Side-chain changes in a minibinder against a phage protein

Target, a phage protein: MMYTAVHLCPDGGVIRHPDTQEVANIQIGDFDSMDDAIQQACLDLKCTQMHNGTLTKGYGKGGFMVVPTQELEAV

Starting minibinder: SSYSLEQIAEKVRRIAKENGAADIADEAVRQLKNNHEKAKLSPLKALYSLHFIFHKTEKGKEVYKDILNEVKQ

The predicted pose of the binder on its target:
Amino acid sequence: MMYTAVHLCPDGGVIRHPDTQEVANIQIGDFDSMDDAIQQACLDLKCTQMHNGTLTKGYGKGGFMVVPTQELEAV
Amino acid sequence: SSYSLEQIAEKVRRIAKENGAADIADEAVRQLKNNHEKAKLSPLKALYSLHFIFHKTEKGKEVYKDILNEVKQ
Repeated sequence: MMYTAVHLCPDGGVIRHPDTQEVANIQIGDFDSMDDAIQQACLDLKCTQMHNGTLTKGYGKGGFMVVPTQELEAV
Repeated sequence: SSYSLEQIAEKVRRIAKENGAADIADEAVRQLKNNHEKAKLSPLKALYSLHFIFHKTEKGKEVYKDILNEVKQ
């Protein structure tokens, strides 16, 4: 399954591109499980997992949320 | 098994108030709704995004842990 990392503001709010309102995200890749995608995202983004796919860049710096890419696709 | 956004919001509000974090309860519920309604995160993923609000203080960290434990039930 394809996974992506959603950009989060320091307060946890989802960042959206101002012109398109699309959710700001970075592709992680295709994985058999969420846990595998999370481990790769931590390496790629130099983050630590806190819980449940929430990644932090450090105190007050925001982070990422790992989700299946299809959760962001509106068709 | 699965919780609606309003069920999660009620757990966040109640547990935050019961454990001395009432000052952040309204902010947390507002962010939960914003991430679900505007950014299309599921109610559970919106709850996970509240990590950053609650982790500003040690009290907030403990409260958030209690909320997550209740949702895992």

All structures and effects on binding described here are computed predictions, and none has been measured.

1. The first mutation is F52->W, in binder helix 3, where the phenylalanine lies against target L8, D11, G12, T54 and G62. The mutant is expected to be a weaker binder than the starting design, which is retained. Its position on the target is uncertain, but the larger indole ring may not fit the space that holds a phenyl ring.

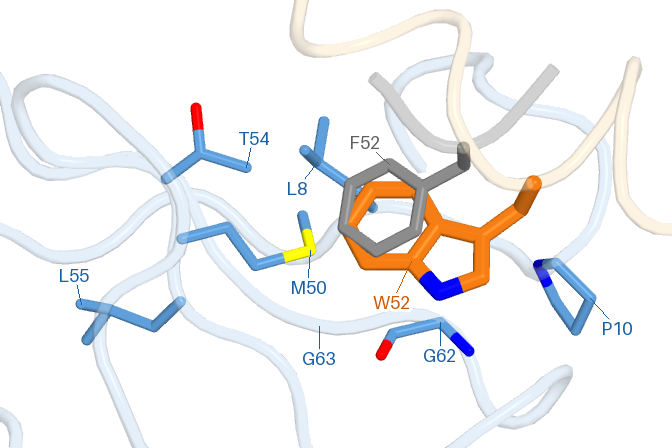
Binder F52->W near target L8, M50, T54 and G62, with the old side chain in gray, the new one in orange and target residues in blue. The close-ups each come from a single predicted structure, whose polar contacts are dashed; the text goes by what most predictions agree on, which may be fewer bonds.

2. Next comes A39->L + F52->A + I53->F. Binder A39, in helix 2, rests on target V14, F52 covers the patch around target L8, and I53 grazes target D11. The predicted effect is negative, so the starting design stays. No reliable complex emerges. Removing the F52 ring is a plausible cause, although this mutant cannot separate the three changes.

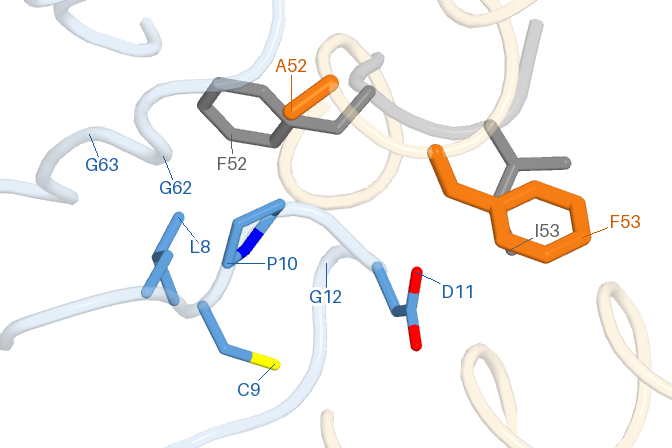
Binder F52->A + I53->F beside target L8, D11, G12 and G62.

3. L41->R changes a leucine that touches target V14 from the loop between binder helices 2 and 3. It is predicted to impair binding and is set aside. The arginine's contacts cannot be assigned with confidence, but a charged group probably makes a poor partner for the nonpolar valine.

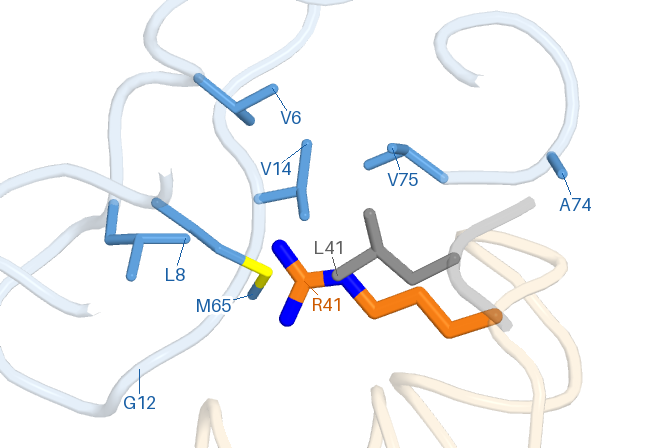
Binder L41->R near target V6, L8, V14 and M65.

4. F52->Q puts a polar amide in place of the ring that meets target L8, G12 and T54. The result is a predicted loss against the starting design. The binding mode is unresolved, though glutamine presumably lacks the broad nonpolar face needed to cover this patch.

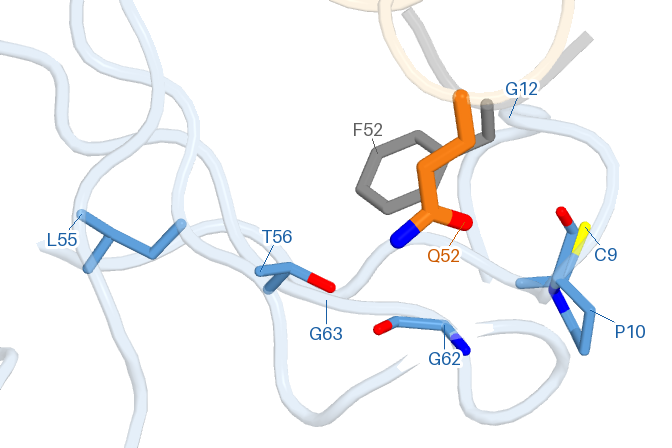
Binder F52->Q among target P10, G12, T56 and G62.

5. S49->N enlarges a helix 3 serine that only brushes target D11, G12 and M65. This is expected to reduce affinity, and the starting design remains the best design so far. Asparagine may crowd the site, but there is no dependable structure to show it.

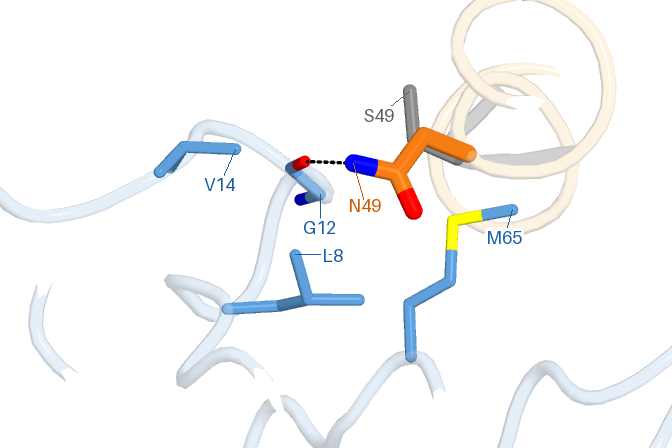
Binder S49->N facing target L8, G12, V14 and M65.

6. H55->L replaces a helix 3 histidine in marginal contact with target Y59. It is expected to enhance affinity and is carried forward in the best design so far. The leucine now packs against that tyrosine, probably because a nonpolar side chain covers the aromatic ring without histidine's cost of shedding water.

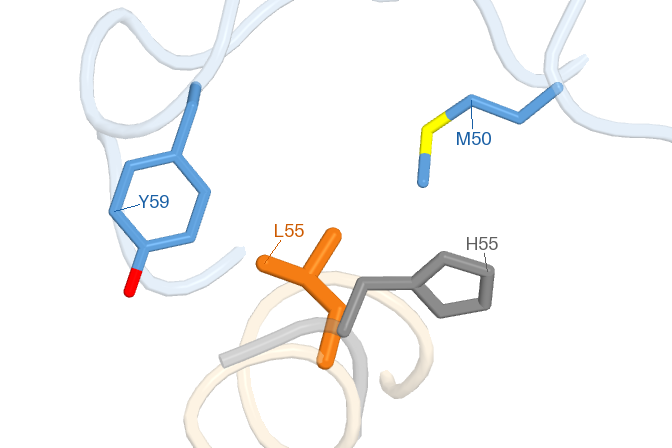
Binder H55->L beside target M50 and Y59.

7. L41->R is now made with binder L55 in place, again removing the leucine that meets target V14. The predicted loss against the best design so far is large, and L41 stays. Once more the mutant cannot be placed reliably. Its behavior in both backgrounds suggests that a long, charged side chain does not suit this spot.

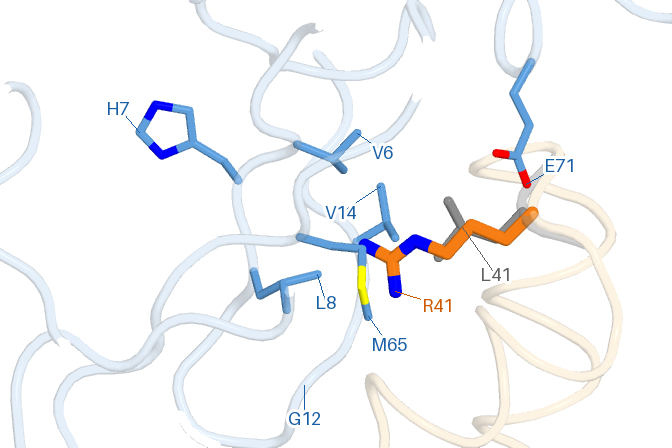
Binder L41->R near target V6, V14 and M65, with the mutant laid onto the earlier design's pose.

8. K40->G + S42->K + K72->E alters the binder's loop and helix 4. K40 skims target E71 and L72, S42 hydrogen-bonds to target E71, and K72 has no lasting partner on the target. The mutant is expected to be a much stronger binder, and all three mutations join the best design so far. K42 forms a salt bridge with target E71, which G40 only grazes, while E72 hydrogen-bonds to target H51 and N52. Binder Y48 gains a hydrogen bond to target N52, and binder L55 reaches target M50. Target H51 gives up hydrogen bonds to binder H51 and Y64 but now packs against binder L68 and E72. The new polar pairings plausibly help, though no single mutation can be credited.

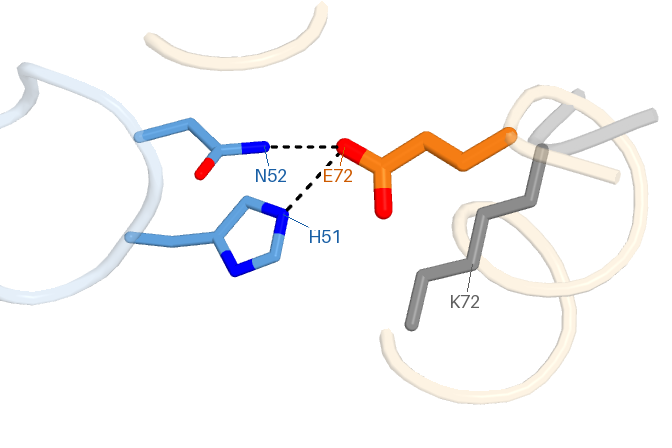
Binder K72->E next to target H51 and N52.

9. In Q31->T + N35->K + K56->Y, the first two positions lie in binder helix 2. Q31 hydrogen-bonds to the backbone and side chain of target D11, and N35 to the backbone of target G12 and V14, while K56 of helix 3 brushes target Y59. The predicted effect is strongly negative, and none is kept. T31 hydrogen-bonds to target D11, K35 forms a salt bridge with it, and Y56 rests on target Y59. However, the backbone bonds disappear, binder F52 loses target D11 and G12, and binder K45 loses target M65. The new contacts probably cannot replace that hold on the target loop, but each mutation's share is unknown.

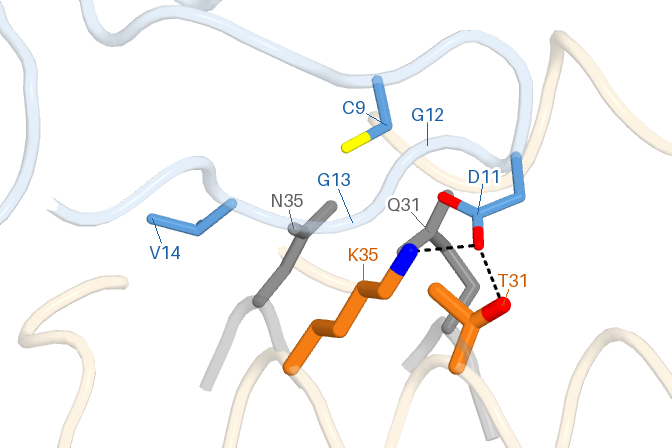
Binder Q31->T + N35->K near target D11, G12, G13 and V14, with the old binder laid onto the new pose.

10. Y48->N shortens a helix 3 tyrosine that lies against target H51, N52 and M65 and hydrogen-bonds to that N52. It is predicted to impair binding severely, so tyrosine stays. N48 bonds to target T54 through its own backbone, and the ring's contacts are gone. Despite some new contacts elsewhere, binder L41 leaves target V14 and binder L55 leaves target Y59. The ring therefore seems to help seat the wider interface.

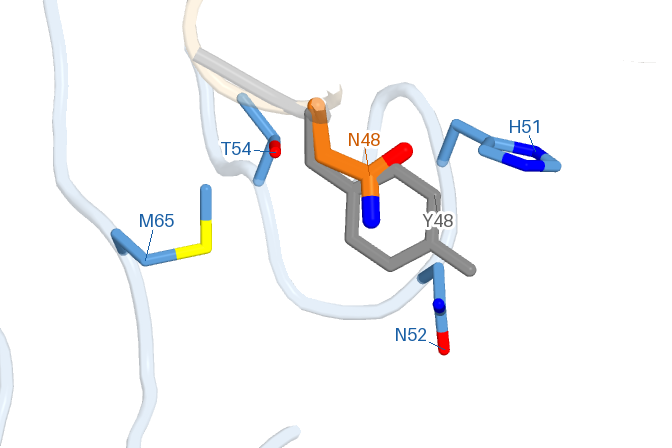
Binder Y48->N among target H51, N52, T54 and M65.

11. N35->D swaps an amide for a carboxylate where binder helix 2 hydrogen-bonds to the backbone of target G12 and V14. This brings a large predicted loss and is dropped. D35 keeps the bond to target V14 but not to G12, and binder Q31 loses its bonds to target D11, although new contacts form with target G13. Asparagine's side chain both donates and accepts hydrogen bonds, whereas aspartate's only accepts, so the missing donor is a likely cause. Repulsion from target D11 may contribute.

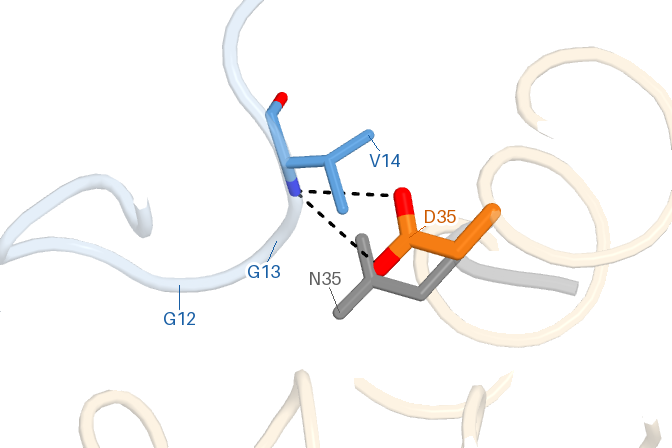
Binder N35->D beside target G12, G13 and V14.

12. F52->T replaces a ring that now spans target L8, D11, G12, M50, T54, G62 and G63. The mutant is expected to be a far weaker binder than the best design so far. No trustworthy arrangement is found for it, and a short, branched threonine probably cannot reach across this surface.

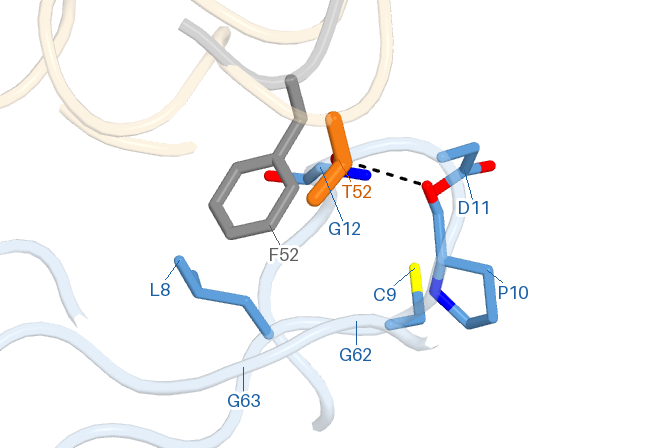
Binder F52->T near target L8, D11, G12 and G62.

13. K56->M removes the charge from a helix 3 residue that lightly touches target Y59. Predicted affinity is essentially unchanged, and lysine is retained. Methionine only skims target P10 and Y59, which suggests that neither side chain contributes much from this peripheral position.

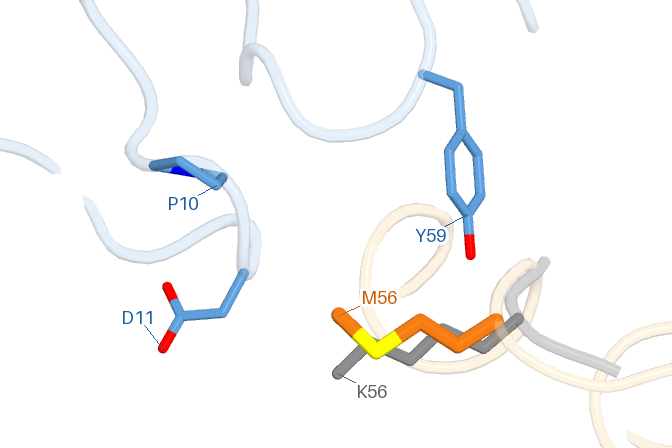
Binder K56->M near target P10, D11 and Y59.

14. E72->L changes the helix 4 glutamate that hydrogen-bonds to target H51 and N52. It is expected to reduce affinity sharply, so E72 remains. Leucine finds no stable contact, binder L68 loses target H51, and binder L55 loses target M50. Target H51 returns to its earlier partners, binder H51 and Y64. The carboxylate appears to anchor helix 4 through bonds that a hydrocarbon side chain cannot make.

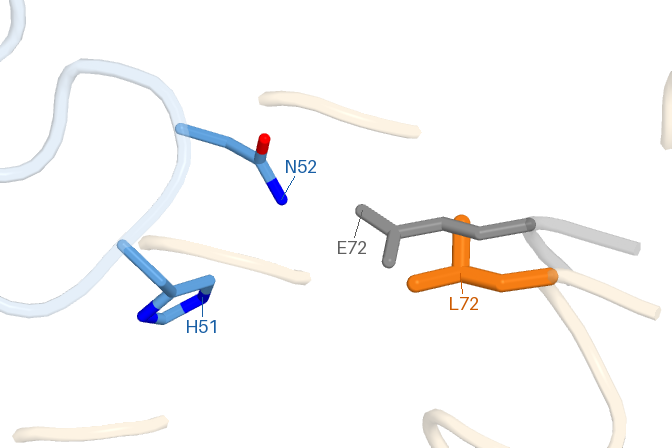
Binder E72->L next to target H51 and N52.

15. K45->R exchanges one basic residue for another in helix 3, where lysine lies along target M65 and V67 and hydrogen-bonds to the backbone of target V66. The predicted effect is neutral, and K45 stays. Arginine preserves the packing and trades the backbone bond for a salt bridge with target E71, apparently an even exchange.

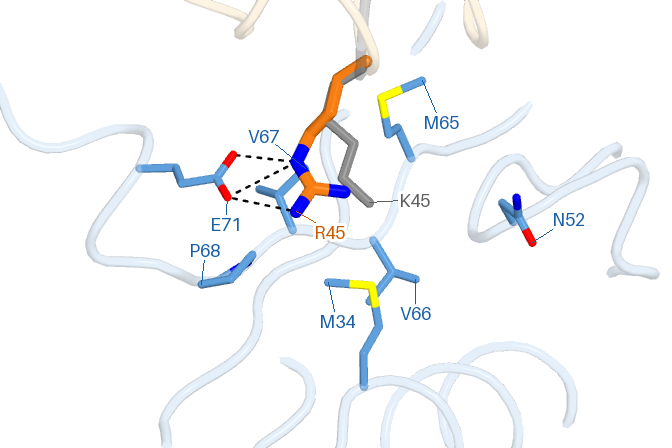
Binder K45->R alongside target M65, V66, V67 and E71.

16. F52->A, this time alone, leaves a methyl group where the ring meets target L8, M50, T54 and the nearby glycines. The predicted loss is large, and F52 is kept. The bound geometry is again uncertain. Since tryptophan, glutamine and threonine also fare poorly, the site seems to need both the size and the nonpolar character of phenylalanine.

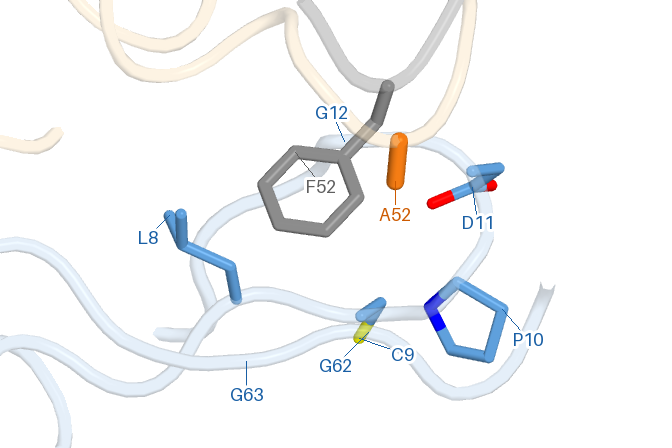
Binder F52->A near target L8, D11, G12 and G62.

17. A39->G removes the methyl group that rests on target V14 at the end of binder helix 2. It is predicted to improve binding and enters the best design so far. Glycine only brushes target V14, V23 and L72, but binder N35 now packs against target G13, and binder K45 gains a hydrogen bond to the backbone of target N52. Glycine's own contacts do not explain the gain. Its small size or flexibility may let its neighbors settle closer.

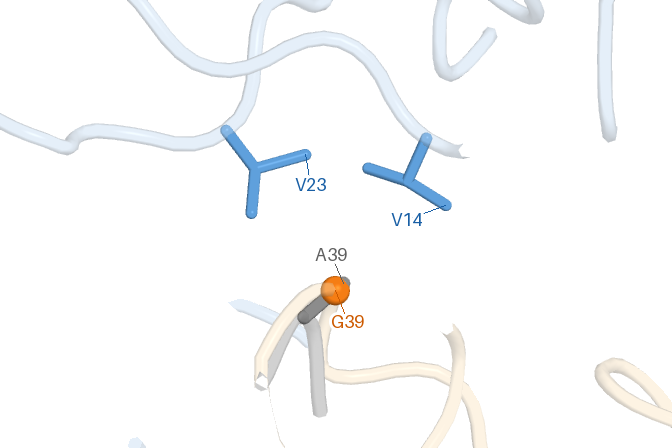
Binder A39->G beside target V14 and V23.

18. K42->W replaces the loop lysine that forms a salt bridge with target E71. The predicted effect is strongly negative, and lysine stays. Tryptophan makes no persistent contact, binder K45 loses its bonds to the backbone of target N52 and V66, and binder L55 leaves target Y59. Losing the charge pair, perhaps together with the added bulk, probably unsettles the binder beyond the loop.

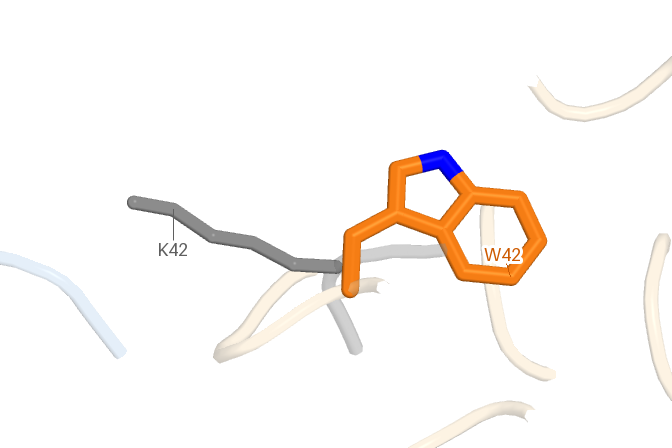
Binder K42->W, with the old binder laid onto the new pose and no target residue close enough to be drawn.

19. L41->V shortens the loop leucine that sits against target V14. The mutant is expected to be a much weaker binder and is not kept. Valine scarcely reaches target V14, and binder K45 again loses its bonds to the backbone of target N52 and V66. Together with the arginine mutants, this suggests that position 41 needs leucine's reach as well as its nonpolar character.

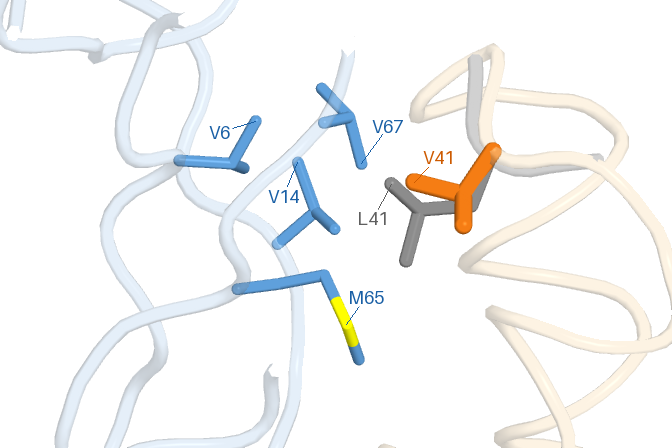
Binder L41->V near target V6, V14, M65 and V67.

The best design overall carries A39->G + K40->G + S42->K + H55->L + K72->E. It is expected to be a much stronger binder than the starting design, and its interface is predicted with confidence.

Final minibinder: SSYSLEQIAEKVRRIAKENGAADIADEAVRQLKNNHEKGGLKPLKALYSLHFIFLKTEKGKEVYKDILNEVEQ

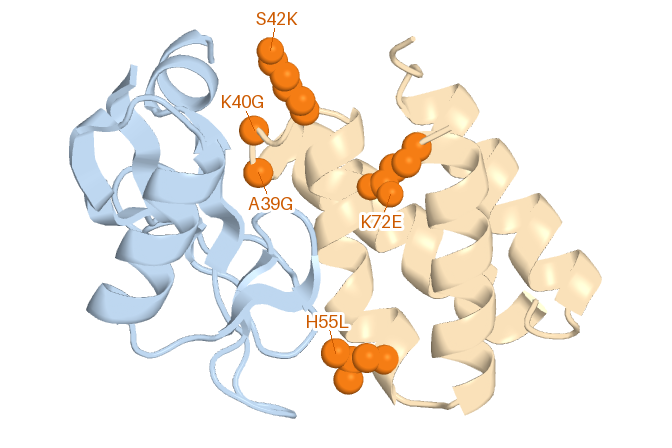
The whole final complex, with the target in pale blue, the binder in pale orange and side chains that differ from the start as orange spheres.

Against this target, the predictions favor a closely fitted nonpolar center on binder helix 3. Phenylalanine at position 52 covers the patch around target L8, G12, M50 and T54, tyrosine at 48 meets target H51, N52 and M65, and leucine at 55 lies against target M50 and Y59. Nearby, they favor leucine at binder position 41 to reach target V14, and glycine over alanine at 39. Binder G40 is also present but is never tested alone.

Around that center, the predictions favor specific polar partners. Neutral amides at binder positions 31 and 35 hold the backbone of the target loop from D11 to V14, lysine at 42 pairs with target E71, and glutamate at 72 bonds to target H51 and N52. Binder position 45 accepts lysine or arginine, and 56 accepts lysine or methionine. The changes to avoid, by these predictions, are resizing binder F52 or making it polar, removing the ring at 48, shortening or charging 41, and placing aspartate at 35, asparagine at 49, or a hydrophobic residue at 42 or 72.